# Substitution analysis of a minibinder against a CheW-like domain-containing protein

The target was a CheW-like domain-containing protein from Halieaceae.

Target sequence: MSEYVNETLDLAALPLADGRQVLLPLLTLAEVQQVKFEAGDAADLGTLKWRGHDIEVVSLEAFCGLDAAPREQHTTVGIFRANKDSKQPFQALAFCGLAAHMNVNAEQVETEALPEGGNFASAATINGETYLIPSLEALGYKEGTVH

Starting binder sequence: MSEEEIEEKIKEIERLKFMLYLAKQELKIVLNSGPEYFSEELIEEIIRNIEEYKKEIEEVKNQ

Backbone model:
């Protein structure tokens, strides 16, 4: 580790409504759009048309196995590359706040115990803030099938 | 090895595993997206990063 000066990862940090943040690889984020939802069933965020695809919109919280935030609180949709099905190459995740770019190396990371609840594989403090990594199952990939 | 040295090794391994998991997520999604979205050069770079994290973990275990 210490001999590899430039081993970093570019990540997207996505806010959960409770103040924690979720990390995903930045390469998988295709686009960010501002959105406006009326009050209603938080499980029904509808679909959006993007580059010839009809993409279901899912709350970031629900994607991670948590209760969805109130429908009208979602302000942003991130369009991410596929997680489940080769016929549907994109996943739209809605969240309550702004996406941020982070460049992270291992030396910045203090790992933590996993929180109760949600489908997370790891948790860490980075520069004084808590970050959560969704499990491969939350992303729609089966654990242990990395080739 | 002192208790403190063992704890530092464990922490270093945990940090590397954190990075490794993210790099594996990256690879999985890139491969699922197909070559029209990501170059083979990028894919090989991601694979090299994964192998470097794995190598570093083993080196720390063997210190």
């Amino acid at each position: 580790m210490s001999e590899y000066v430039n081993e970093t990862l570019d990540l997207a940090a996505l806010p959960l409504a409770d103040g924690r943040q979720v990390l995903l690889p930045l390469l998988t984020l295709a686009e960010v759009q501002q959105v406006k939802f009326e009050a209603g069933d938080a499980a029904d965020l509808g679909t959006l048309k993007w580059r010839g695809h009809d993409i279901e919109v899912v709350s970031l919280e629900a994607f991670c196995g948590l209760d969805a935030a109130p429908r009208e609180q979602h302000t942003t949709v991130g369009i991410f590359r596929a997680n489940k099905d080769s016929k549907q190459p994109f996943q739209a995740l809605a969240f309550c706040g702004l996406a941020a770019h982070m460049n992270v190396n291992a030396e910045q990371v203090e790992t933590e115990a996993l929180p109760e609840g949600g489908n997370f594989a790891s948790a860490a403090t980075i520069n004084g803030e808590t970050y959560l990594i969704p499990s491969l199952e939350a992303l729609g990939y089966k654990e242990g099938t990395v080739h | 090895m002192s208790e403190e040295e063992i704890e530092e090794k464990i922490k270093e391994i945990e940090r590397l595993k954190f990075m490794l998991y993210l790099a594996k997520q990256e690879l999985k999604i890139v491969l699922n997206s197909g070559p029209e979205y990501f170059s083979e050069e990028l894919i090989e770079e991601i694979i090299r990063n994964i192998e470097e994290y794995k190598k570093e973990i083993e080196e720390v275990k063997n210190q």

Every structure and binding outcome below came from computation rather than measurement.

## Round 1

Substituting binder Ile29 to Thr and Tyr37 to Gly improved predicted binding. In helix 1, Ile29 had rested against target Thr28, Arg81 and Tyr141; Thr29 kept the Arg81 contact and hydrogen-bonded to Tyr141. Loop residue 37 lost its contact with target Arg81. A small hydroxyl side chain may have suited this partly polar patch, although neither substitution was tested alone. Both were carried forward.

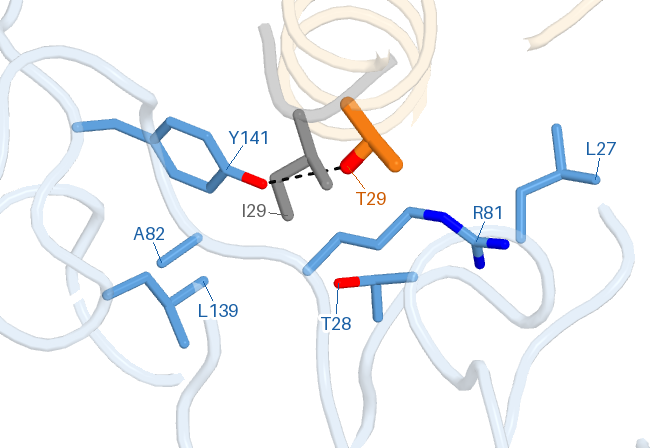
Binder Ile29 (gray) to Thr (orange), with target residues including Thr28, Arg81 and Tyr141 in blue. Here and below, any dashes link polar atoms that lie close in one sampled model; the description keeps to bonds found in a majority of the models.

## Round 2

The binder variant with Ser33 to His and Phe38 to Tyr had about the same predicted affinity as the best design so far. Helix 1 residue 33, previously just grazing target Arg81, now lay against Arg81, Pro89 and Phe90 and formed backbone hydrogen bonds. Loop residue Tyr38 added a hydrogen bond to the target Leu27 backbone. The extra contacts brought no evident benefit, and neither substitution was kept.

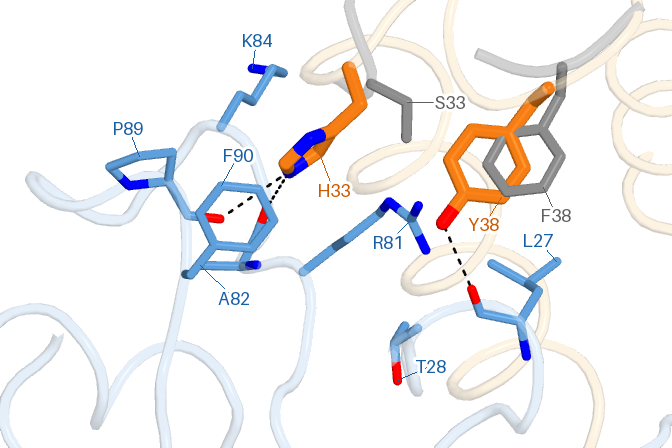
Binder Ser33 to His and Phe38 to Tyr, with target Leu27, Arg81, Pro89 and Phe90.

## Round 3

Following Ala23 to His, Gln25 to Glu and Asn32 to Asp in binder helix 1, the target was predicted to be bound less well. His23 hydrogen-bonded to target Glu7, and Asp32 to the target Lys84 backbone. Glu25 stayed against target Pro25 and Leu136 but lost Leu139. Placing a charge among these nonpolar residues may have outweighed the new bonds. The variant was discarded.

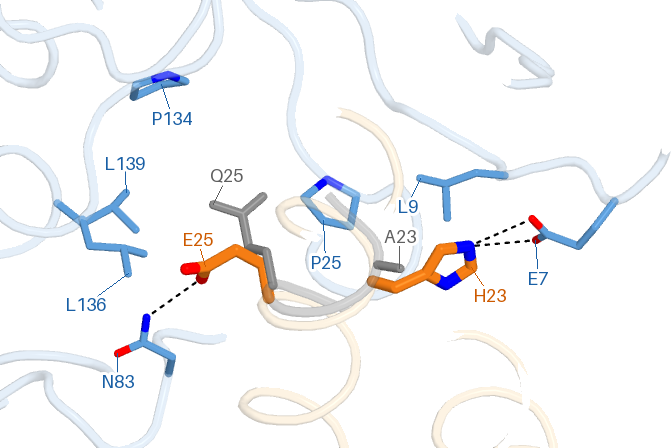
Binder Ala23 to His and Gln25 to Glu, with target Glu7, Leu9, Pro25 and Leu136.

## Round 4

Binder Asn32 to Ala and Glu52 to Ser made little difference to computed binding. Ala32 still touched target Asn83 and added Lys84. In helix 2, Ser52 removed a negative charge near target Glu7 but also gave up that contact. The pair was not retained.

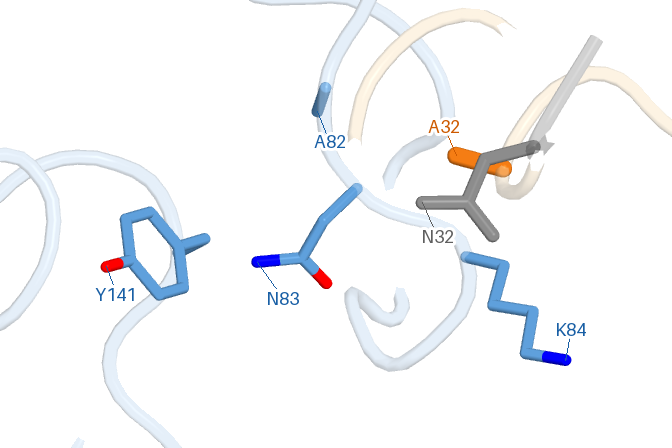
Binder Asn32 to Ala, with target Asn83 and Lys84.

## Round 5

Together, binder Ser33 to His, Glu52 to Ser and Glu56 to Gln were predicted to enhance affinity. His33 again reached target Arg81, Pro89 and Phe90 and bonded to the Ala82 backbone. In helix 2, two glutamates near target Glu7 became neutral residues that hydrogen-bonded to it, plausibly relieving repulsion. Only Gln56 was previously untried, but its effect could not be separated from the combination. This variant became the best design so far.

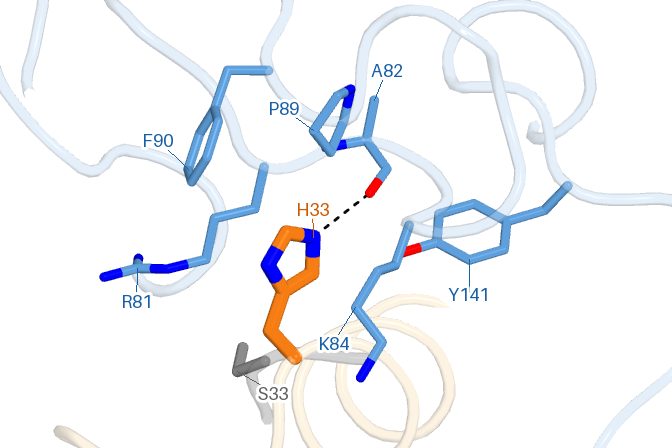
Binder Ser33 to His, with target Arg81, Ala82, Pro89 and Phe90.

## Round 6

After binder Asn32 to Ala and Asn49 to Lys, the target was expected to be bound about as well as before. Ala32 forfeited hydrogen bonds to target Asn83 and Lys84, while helix 2 residue 49 traded contact with target Glu7 for a bond to the Thr8 backbone. Losses and gains may have balanced; neither substitution was adopted.

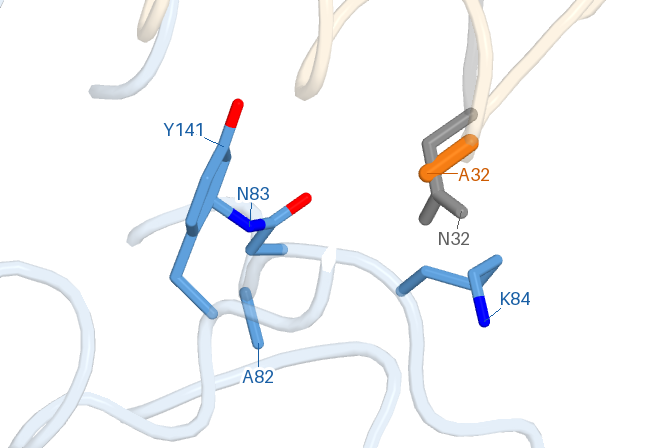
Binder Asn32 to Ala, with target Asn83, Lys84 and Tyr141.

## Round 7

Binder Lys28 to Met, Asn49 to Ser and Ser52 to Ala severely impaired predicted binding. In helix 1, Lys28 had lain against target Tyr141, Thr145 and Val146, while Asn49 and Ser52 had engaged target Glu7. None of the replacements held a stable contact. Loosening both helices at once may explain the size of the loss. All were rejected.

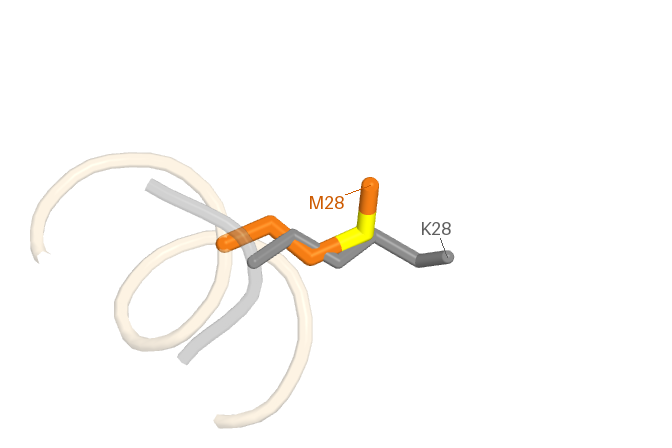
Binder Lys28 to Met, with the earlier binder superimposed on the new pose and no target residues drawn.

## Round 8

The binder combination Glu7 to Lys, Glu26 to Ala and Leu42 to Val was roughly neutral for modelled affinity. In helix 1, residue 7 stayed off the interface, and Ala26 preserved contacts with target Pro25 and Leu27, suggesting that they needed no carboxylate. Helix 2 residue 42 still only brushed target Leu27. The variant was set aside.

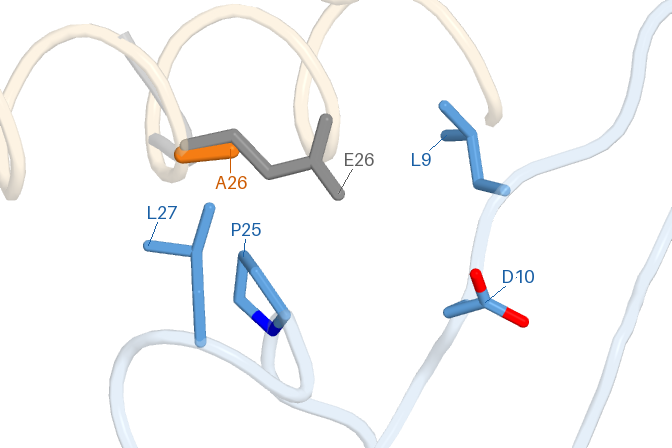
Binder Glu26 to Ala, with target Pro25 and Leu27.

## Round 9

Following binder Lys9 to Ile and Phe38 to Tyr, predicted binding approximately matched that of the best design so far. Helix 1 residue 9 made no lasting contact in either form. Tyr38 added hydrogen bonds to target Arg81 and the Leu27 backbone, perhaps merely replacing bonds to water. Neither was kept.

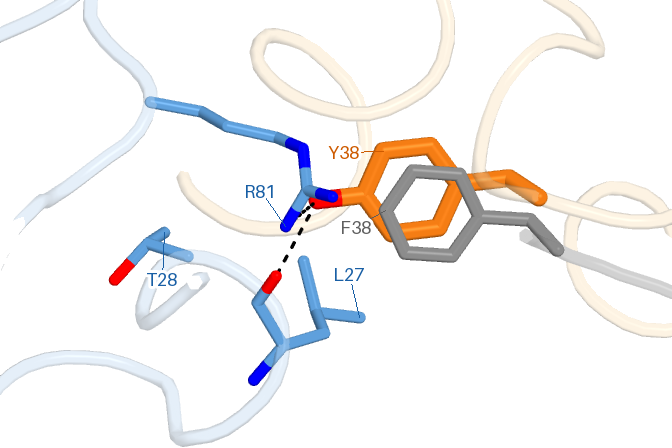
Binder Phe38 to Tyr, with target Leu27, Thr28 and Arg81.

## Round 10

Arg15 to Tyr and Lys24 to Met, both in binder helix 1, greatly weakened computed binding. Arg15 had contacted target Ala106 and Val109 and formed a salt bridge with Glu110; Lys24 had touched target Val146. Tyrosine cannot supply that charge pairing, a possible cause, but the variant could not be placed reliably on the target. It was discarded.

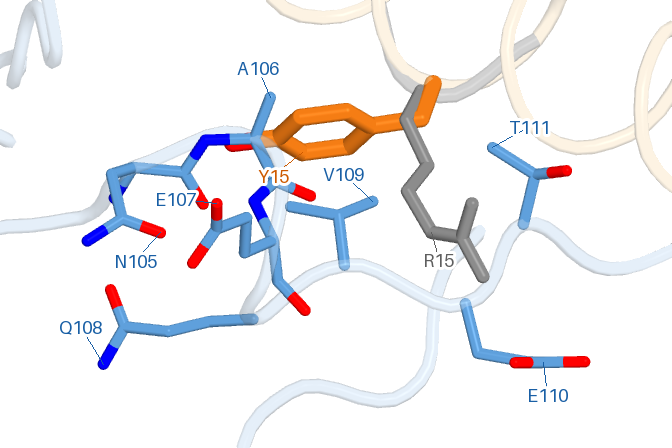
Binder Arg15 to Tyr, overlaid on the earlier pose, with target Ala106, Val109 and Glu110.

## Round 11

The binder pair Leu22 to Glu and Leu42 to Pro was predicted to reduce affinity sharply. Helix 1 residue Leu22 had nestled among target Leu11, Pro25 and Ile133. A charge in that hydrophobic site, a proline disrupting helix 2, or both could have been responsible. No dependable bound arrangement emerged, and the pair was rejected.

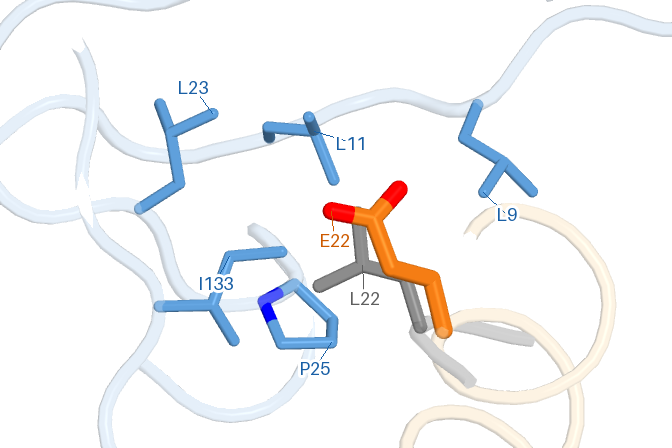
Binder Leu22 to Glu, overlaid on the earlier pose, with target Leu11, Pro25 and Ile133.

## Round 12

After binder Glu26 to Ala and Lys28 to Ala, the target was predicted to be held about equally well. Ala26 again preserved its contacts, whereas Ala28 kept target Tyr141 but lost Thr145 and Val146. Losing the lysine therefore seemed insufficient to explain round 7. The alanines were not carried forward.

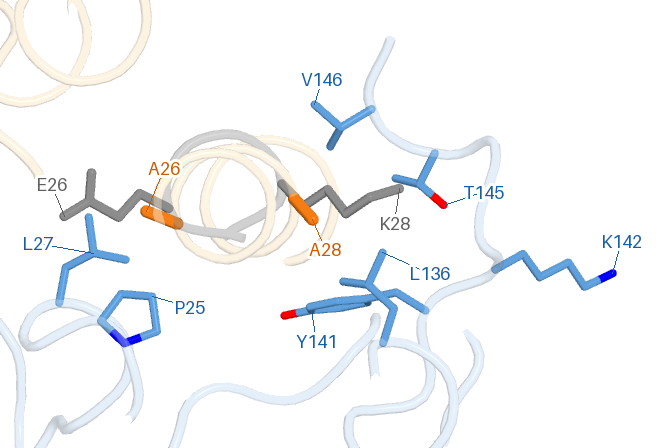
Binder Glu26 to Ala and Lys28 to Ala, with target Pro25, Leu27, Tyr141 and Val146.

## Round 13

Arg15 to Lys and Leu27 to Met in binder helix 1 left modelled binding essentially unchanged. Lys15 lost a backbone hydrogen bond to target Val109 but maintained the packing and the Glu110 salt bridge, consistent with a role for positive charge. Residue 27 lost contact with target Val146. Neither substitution was retained.

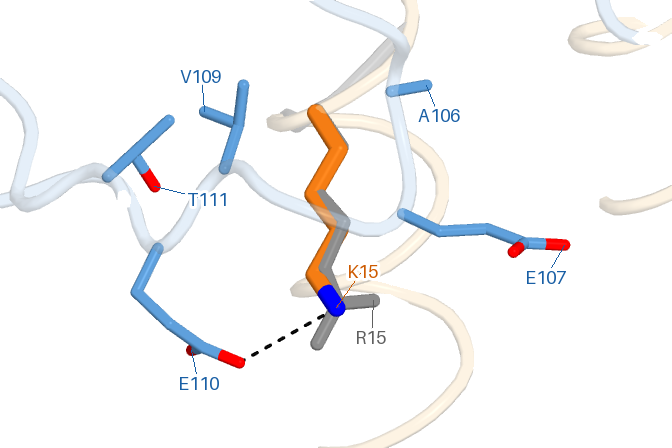
Binder Arg15 to Lys, with target Ala106, Val109 and Glu110.

## Round 14

The binder variant with Lys11 to Arg, Lys17 to Glu and Tyr53 to Phe showed little change in predicted affinity. Helix 1 residues 11 and 17 had little or no target contact before or after. In helix 2, Phe53 met target Glu7 as tyrosine had, suggesting a dispensable hydroxyl. The variant was not adopted.

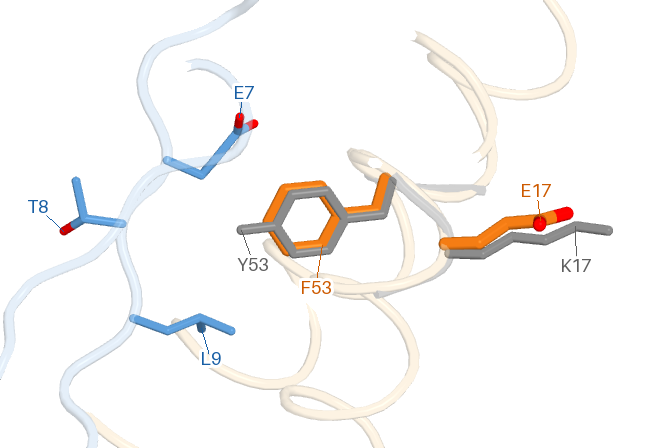
Binder Lys17 to Glu and Tyr53 to Phe, with target Glu7, Thr8 and Leu9.

## Round 15

Following binder Leu27 to Trp, Thr29 to Leu and Asn49 to His, weaker binding was predicted. Trp27 lost target Val146, whereas Leu29 added target Tyr141 and His49 added target Leu9. Binder Val30 and Phe38 lost contact with target Leu27 and Arg81, respectively, so the added bulk may have disturbed nearby packing. The substitutions were dropped.

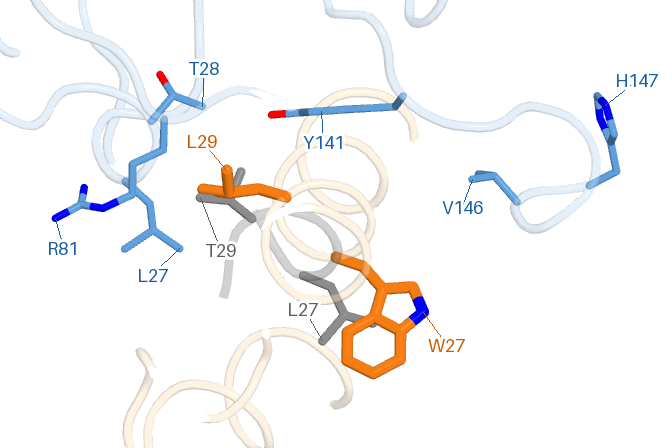
Binder Leu27 to Trp and Thr29 to Leu, with target Thr28, Arg81, Tyr141 and Val146.

## Round 16

Binder Glu26 to Lys, Leu42 to Ile and Asn49 to Arg impaired computed binding. All three positions kept their contacts, and Arg49 also bonded to the target Thr8 backbone. Elsewhere, binder Lys28, Thr29 and Tyr53 lost target Val146, Leu27 and Glu7, respectively. The contacts did not reveal which substitution was responsible, and none was kept.

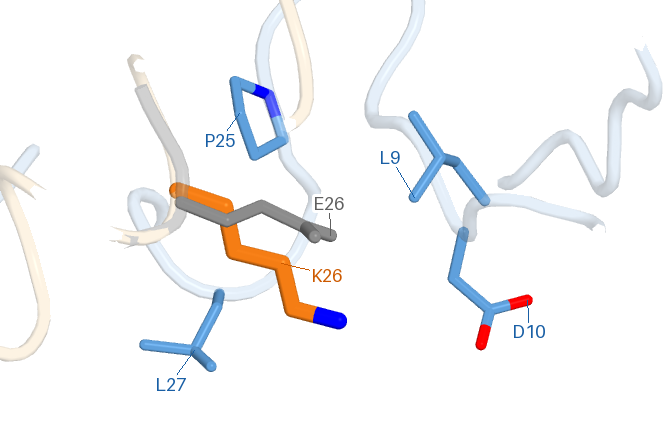
Binder Glu26 to Lys, with target Asp10, Pro25 and Leu27.

## Final design and target preferences

The best design overall came from round 5 and was predicted to bind better than the start. It carried Ile29 to Thr, Ser33 to His, Tyr37 to Gly, Glu52 to Ser and Glu56 to Gln.

Final binder sequence: MSEEEIEEKIKEIERLKFMLYLAKQELKTVLNHGPEGFSEELIEEIIRNIESYKKQIEEVKNQ

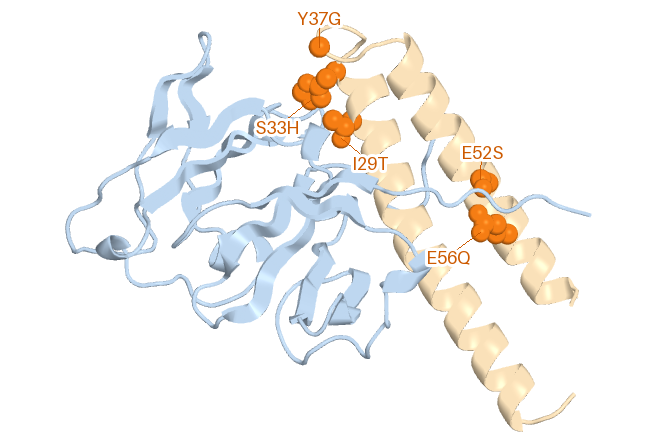
The final complex, with the target pale blue, the binder pale orange and side chains differing from the start as orange spheres.

The predictions favored a hydrophobic face on binder helix 1, where Phe18, Met19, Tyr21 and Leu22 covered target residues including Leu9, Leu11, Val109, Ile133 and Leu136. This rested mainly on modelled contacts, since only Leu22 was varied. Around that core, they favored a positive residue at binder position 15, neutral Gln25, small polar Thr29, His33 against target Pro89 and Phe90, and an aromatic ring at 38. Near target Glu7, they favored uncharged hydrogen-bonding side chains at binder positions 52 and 56.

Binder positions 26, 28 and 32 tolerated alanine, and extra hydrogen bonds did not reliably help. The binder changes to avoid, each implicated only in combination, were acidic residues at 22 or 25, tyrosine at 15, proline in helix 2, added bulk at 27 and 29, positive charges at both 26 and 49, and simultaneous loss of the contacts at 28, 49 and 52.